Target, the Fe-S cluster assembly sulfur transfer protein SufU from Microbacteriaceae: MSHELDDLYQQLILEHSRRPMGKGELDAPEGSITASHHEYNPSCGDELTLSIAANPETGELTDLKWEGQGCSISMASASILSQLFKEEGGFTLEEAETRIAAFREMIQSRGTIEPDEDLLGDAVALRGVSQFVMRVKCAMLGWVALEADLRHVRAALVRE

Starting nanobody: QVQLVESGGGLVQAGGSLRLSCAASGSGFIYARMGWYRQAPGKQRELVAAITPLGWTEYADSVKGRFTISRDNAKNTVYLQMNSLKPGDTAVYYCNLRLPRRRGARDYWGQGTQVTVSS

Predicted structure:
Amino acid sequence: MSHELDDLYQQLILEHSRRPMGKGELDAPEGSITASHHEYNPSCGDELTLSIAANPETGELTDLKWEGQGCSISMASASILSQLFKEEGGFTLEEAETRIAAFREMIQSRGTIEPDEDLLGDAVALRGVSQFVMRVKCAMLGWVALEADLRHVRAALVRE
Amino acid sequence: QVQLVESGGGLVQAGGSLRLSCAASGSGFIYARMGWYRQAPGKQRELVAAITPLGWTEYADSVKGRFTISRDNAKNTVYLQMNSLKPGDTAVYYCNLRLPRRRGARDYWGQGTQVTVSS
């Protein structure tokens, strides 16, 4: 990876940590399925809560918000997830699952996987984190919280 | 580019069991929705079972409790365990790999494997 590309990725991470996207309160229309999940990294004390609103008939996600504090990696990762959500105009459940799986593959790869930029967008900037075992959990916090929220939404759709 | 190769089909008596396998080539398997569809003569292709990247499963009502879909990400392989087979399960079974893209989903299909259940 060239020095210019590495510099761009570092600047992207820094900007997202300073001016995070999607940080705030959930906007859930009446009747929406909502889910919220708190994640905490005991190694560094990073934490966040990520919340989603979903269409009660289809499960399509209509809003995604988070609150938390921690290192620049965990905050930037949650912000980049929110950016991707906004750029796609929301996610279906399958679209969210695919992106979580793709991000997990990238971040756990120790640099051996070429990330799918079509699926991950700016999240590919976090590829280098995969080489630092202690930082992988930081990068995953928001994505793991989203995964837990998706379980709730799917369960709610089956029941009613 | 993704290629899918099904195996495990054949002739079996009613009440018997078969296990279908589908091996995928390429790097996209672990974040794809994998599915098994079937098509009997004169009928439309129908979903039998699907498994999402995060492991949630879906089954047609006609196979619930009898069929089990699973995946082995290390082998890029999805399986369909078919128990308590009935003559009505006779069909060509197709493996499906579905990847969401920014411009919609991409579906890849295998060539199919015949399952015939005799009474």

The site was a largely helical, acidic surface. With each chain numbered sequentially, the nanobody's CDR1 lay against target Glu94, Thr98 and Glu105, its CDR2 covered target Glu97 and reached Arg154, and its CDR3 extended toward target Glu88 and Asp116. All structures and outcomes were computed rather than measured, with effects judged by comparing predicted interfaces. Each variant was built on and compared with the reference, the best design up to that point.

The first variant changed serine 27 to tyrosine, proline 53 to histidine and tryptophan 56 to histidine, and came out far behind in the prediction. Binder Pro53 had rested on target Glu97 and binder Trp56 on target Arg151 and Arg154, while binder Ser27 had no lasting contact. The variant could not be placed reliably, perhaps because the CDR2 packing was disturbed.

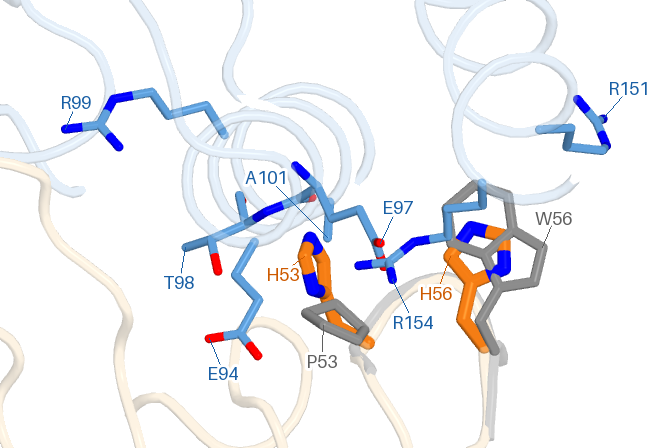
Proline 53 and tryptophan 56 to histidine, overlaid on the reference pose near target Glu97 and Arg154, with old side chains gray, new ones orange and target residues blue. Dashes in these pictures mark polar contacts in a single prediction; the discussion ignores those that don't recur across predictions.

Changing threonine 52 to serine, proline 53 to serine and arginine 102 to threonine put the design far behind. Binder Thr52 had hydrogen-bonded to target Glu97, and binder Arg102 had formed a salt bridge with target Glu88. No dependable pose emerged; a looser CDR2 and the lost charge were both plausible causes.

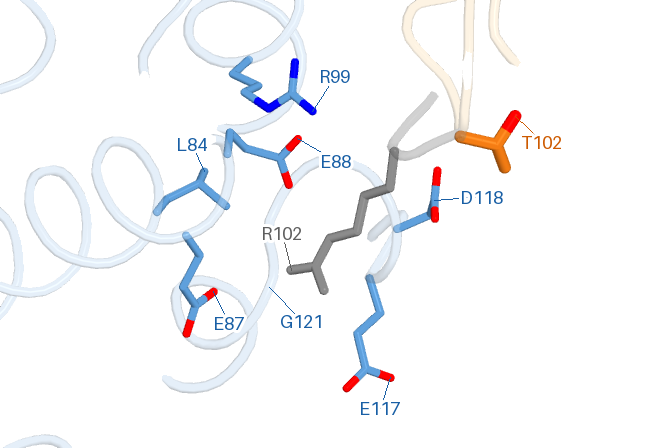
Arginine 102 to threonine, overlaid on the reference pose near target Glu88 and Asp118.

With isoleucine 30 changed to leucine, the prediction was about level, and isoleucine was kept. Both side chains lay against target Glu105, suggesting that this contact was indifferent to where the chain branched.

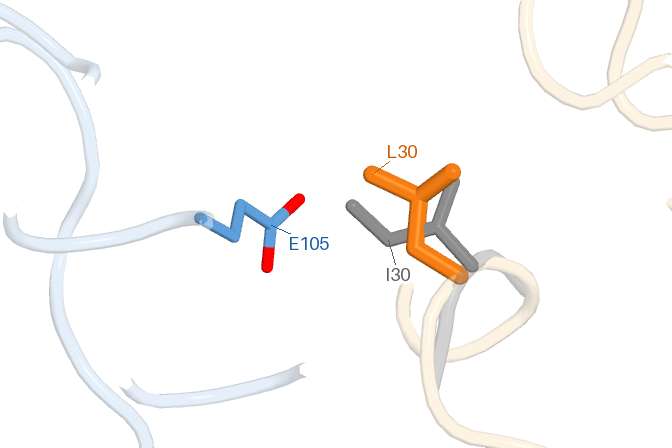
Isoleucine 30 to leucine, beside target Glu105.

A variant combining serine 27 to threonine, tyrosine 31 to phenylalanine and arginine 102 to glycine fell far behind. Binder Tyr31 had nestled among target Thr98, Ala101, Ala102, Glu105 and Leu119. Phenylalanine kept the ring without its hydroxyl, and glycine removed the partner of target Glu88, but without a credible pose or separate tests the cause remained open.

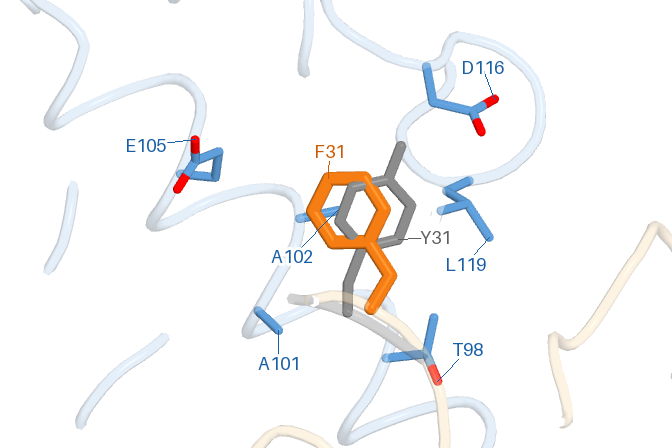
Tyrosine 31 to phenylalanine, among target Thr98, Ala102, Glu105 and Leu119.

Leucine 54 to valine with arginine 101 to glutamine came out far behind the reference. Binder Leu54 had touched target Glu97, Ile100 and Glu147, and binder Arg101 had paired with target Asp116. The new placement was uncertain. Valine may have been too short for its site, although the lost charge could also have contributed.

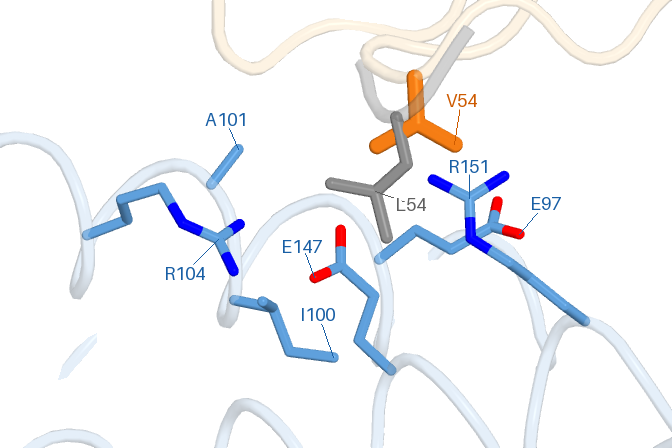
Leucine 54 to valine, near target Glu97, Ile100 and Glu147.

Next, leucine 54 to alanine, tryptophan 56 to tyrosine and arginine 101 to histidine left the design far behind in the prediction. All three side chains became smaller, which probably reduced packing near target Glu147 and Arg154 and weakened the attraction to target Asp116. No trustworthy pose was available to confirm this.

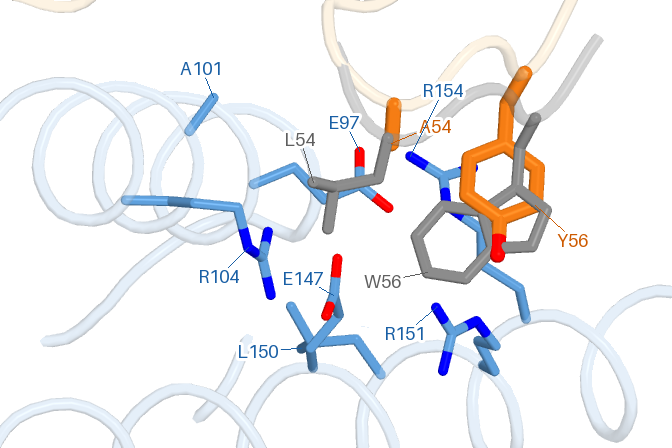
Leucine 54 to alanine and tryptophan 56 to tyrosine, near target Glu97, Glu147 and Arg154.

Serine 27 to phenylalanine with arginine 101 to lysine came out behind. Lysine preserved the charge facing target Asp116, though with less reach, and phenylalanine added bulk where there had been no stable contact. The pose was unresolved, and the contacts did not explain the result.

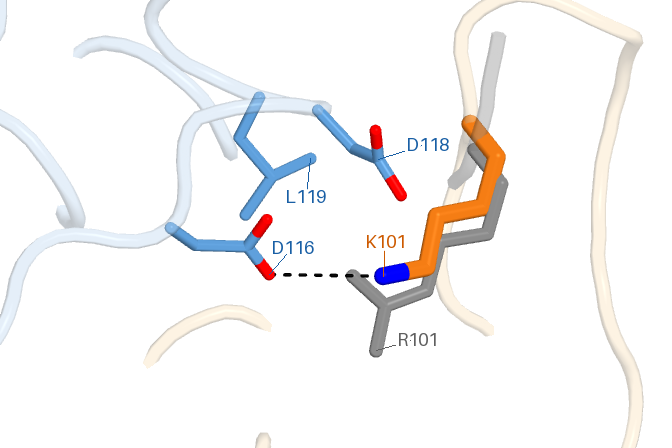
Arginine 101 to lysine, near target Asp116, Asp118 and Leu119.

On its own, tryptophan 56 to tyrosine placed the design behind the reference. The indole had lain against target Arg151 and Arg154, whereas the variant found no reliable pose. Aromatic faces pair well with arginine, and the smaller ring presumably offered too little surface.

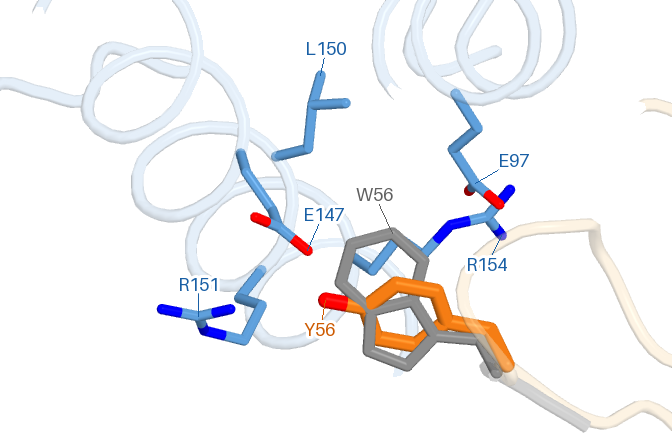
Tryptophan 56 to tyrosine, beside target Arg151 and Arg154.

Serine 27 to glycine with proline 100 to isoleucine came out ahead in the prediction and became the reference. Binder position 27 still made no lasting contact, while Ile100 rested on target Glu94 and Thr98, where proline had met Glu95 and Thr98. Binder Arg101 gained packing against target Asp118, binder Arg33 lost its salt bridge to target Glu94, and binder Pro53 left target Glu97. A resettled CDR3 may have helped, but neither change was tested alone.

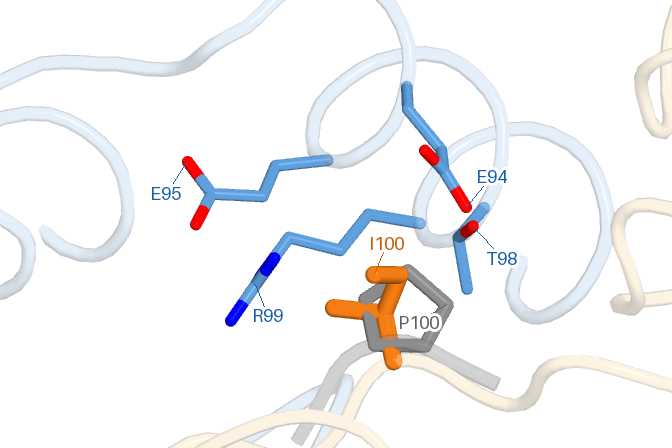
Proline 100 to isoleucine, near target Glu94, Glu95 and Thr98.

Changing arginine 33 to threonine moved the design ahead, and the change was carried forward. The arginine had by then only grazed target Glu94. Threonine formed a hydrogen bond with that glutamate, and binder Pro53 regained contact with target Glu97. A short hydroxyl side chain apparently fitted better than a long, poorly engaged cation.

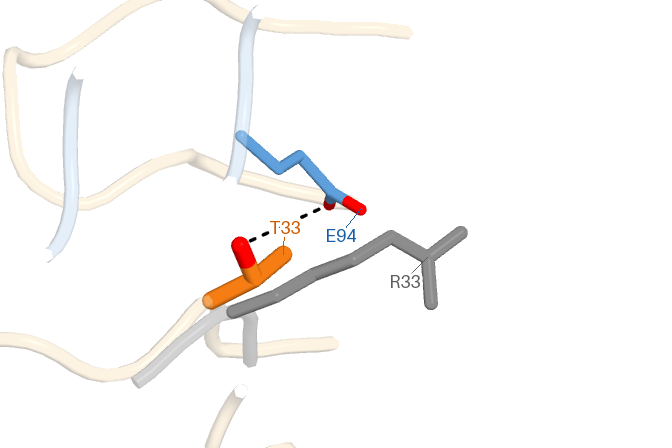
Arginine 33 to threonine, beside target Glu94.

The variant with tyrosine 31 to isoleucine, threonine 33 to tyrosine and arginine 98 to tyrosine landed far behind this reference. It gave up the ring lying on target Thr98 and Ala102, along with both the small hydrogen-bond donor and the positive charge near target Glu94. Any of these losses might have explained its uncertain placement.

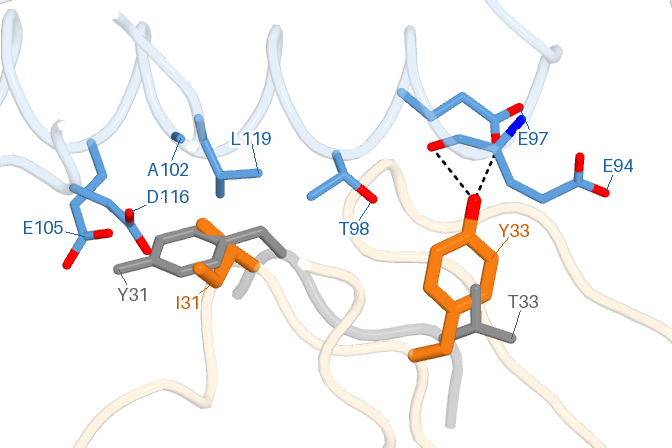
Tyrosine 31 to isoleucine and threonine 33 to tyrosine, near target Glu94, Thr98 and Ala102.

Leucine 54 to tyrosine with glycine 55 to lysine came out far behind. Binder Leu54 had hydrogen-bonded through its backbone to target Glu97, which binder Gly55 only brushed. Larger residues may have crowded or reshaped this turn, although no firm pose was obtained.

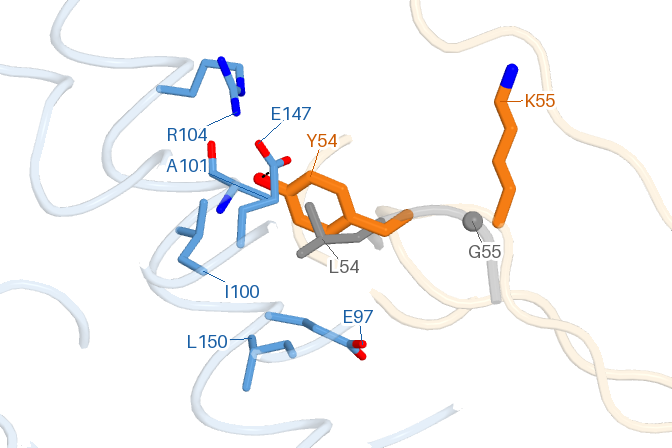
Leucine 54 to tyrosine and glycine 55 to lysine, near target Glu97, Ile100 and Glu147.

When proline 53 was changed to isoleucine and arginine 102 to lysine, the design dropped far behind. Binder Arg102 had bridged to target Glu87 and Glu88 and hydrogen-bonded with Asp118, despite the nearby positive charge of target Arg99. The variant had no convincing placement. Lysine may have been unable to sustain that network, or CDR2 may have needed the rigidity of proline.

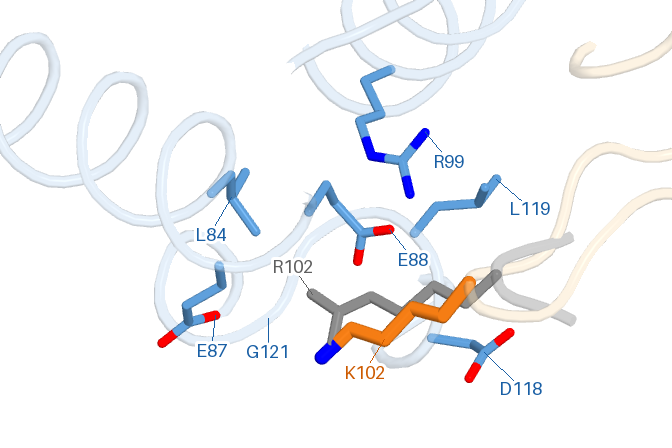
Arginine 102 to lysine, near target Glu87, Glu88, Arg99 and Asp118.

Tryptophan 56 to aspartate, arginine 101 to tyrosine and arginine 102 to asparagine together came out far behind in the prediction. The tryptophan had covered target Arg154 and Val158, and the arginines had paired with target Asp116, Asp118, Glu87 and Glu88. Losing the ring while growing more negative probably suited this acidic site poorly, and the pose was undetermined.

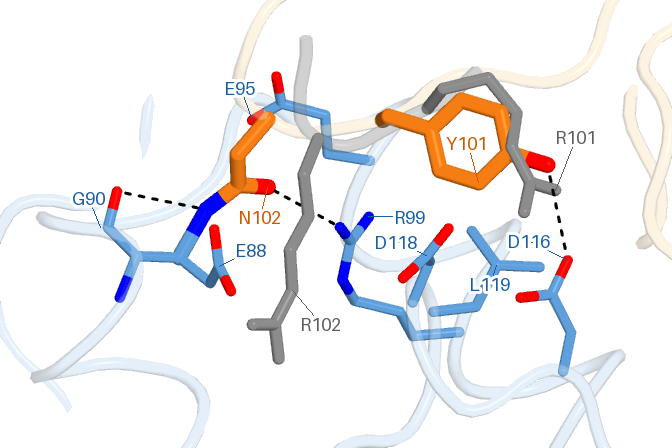
Arginine 101 to tyrosine and arginine 102 to asparagine, near target Glu88, Asp116 and Asp118.

Leucine 99 to valine, isoleucine 100 back to proline and arginine 101 to asparagine together came out far ahead, giving a new reference. Binder Val99 touched target Leu119, where leucine had made no steady contact. Binder Asn101 also met Leu119, replacing salt bridges to target Asp116 and Asp118, and binder Pro100 kept the packing on target Glu94, Glu95 and Thr98. Binder Arg102 exchanged its bridges to target Glu87 and Glu88 for one to Glu60 and a hydrogen bond to the Gly90 backbone. Binder Thr33 gained packing on target Glu94, while binder Leu54 lost target Ile100. The gain seemed to reflect a rearranged CDR3 and could not be assigned to one change.

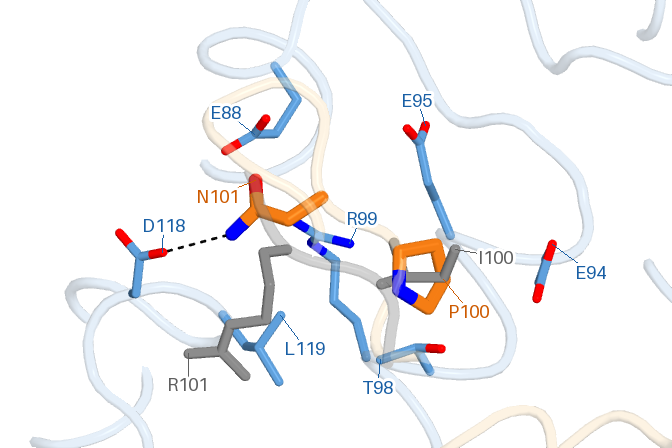
Isoleucine 100 to proline and arginine 101 to asparagine, near target Glu95, Thr98 and Leu119.

This variant was the best overall, far ahead of the start and with a confidently predicted interface. It carried serine 27 to glycine, arginine 33 to threonine, leucine 99 to valine and arginine 101 to asparagine.

Final nanobody: QVQLVESGGGLVQAGGSLRLSCAASGGGFIYATMGWYRQAPGKQRELVAAITPLGWTEYADSVKGRFTISRDNAKNTVYLQMNSLKPGDTAVYYCNLRVPNRRGARDYWGQGTQVTVSS

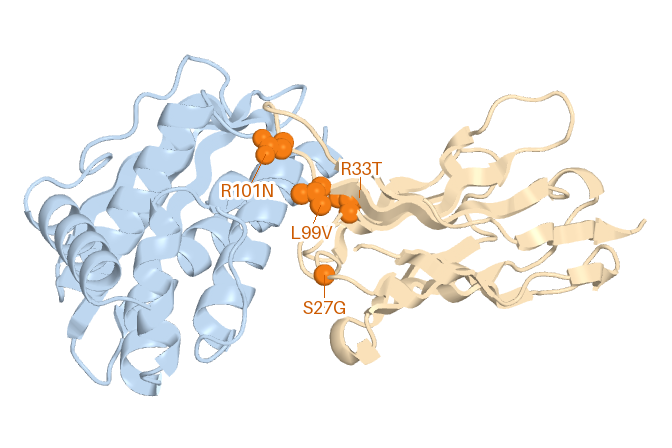
The final complex, with the target pale blue, the binder pale orange and side chains that differ from the start as orange spheres.

The predictions favored a binder that fitted closely along the target helix from Glu94 to Glu105. In CDR1, this meant isoleucine or leucine at 30, the Tyr31 ring over target Thr98, and a small hydrogen-bonding Thr33 at target Glu94. In CDR2, Thr52, Pro53 and Leu54 surrounded target Glu97, and the broad ring of Trp56 covered target Arg154. The favored CDR3 set compact Val99 and Asn101 against target Leu119 and Pro100 against the helix. Its arginines met the target's acids: Arg98 with Glu94, Arg102 with Glu60 and Glu95, Arg103 with Glu88, and Arg106 with Asp116. Positive charge was not needed everywhere, since the best design lacked it at binder positions 33 and 101. The predictions argued most directly against shrinking binder Trp56. They also disfavored every variant that replaced binder Tyr31, Pro53, Leu54 or Arg102, although those changes were only tested in combination.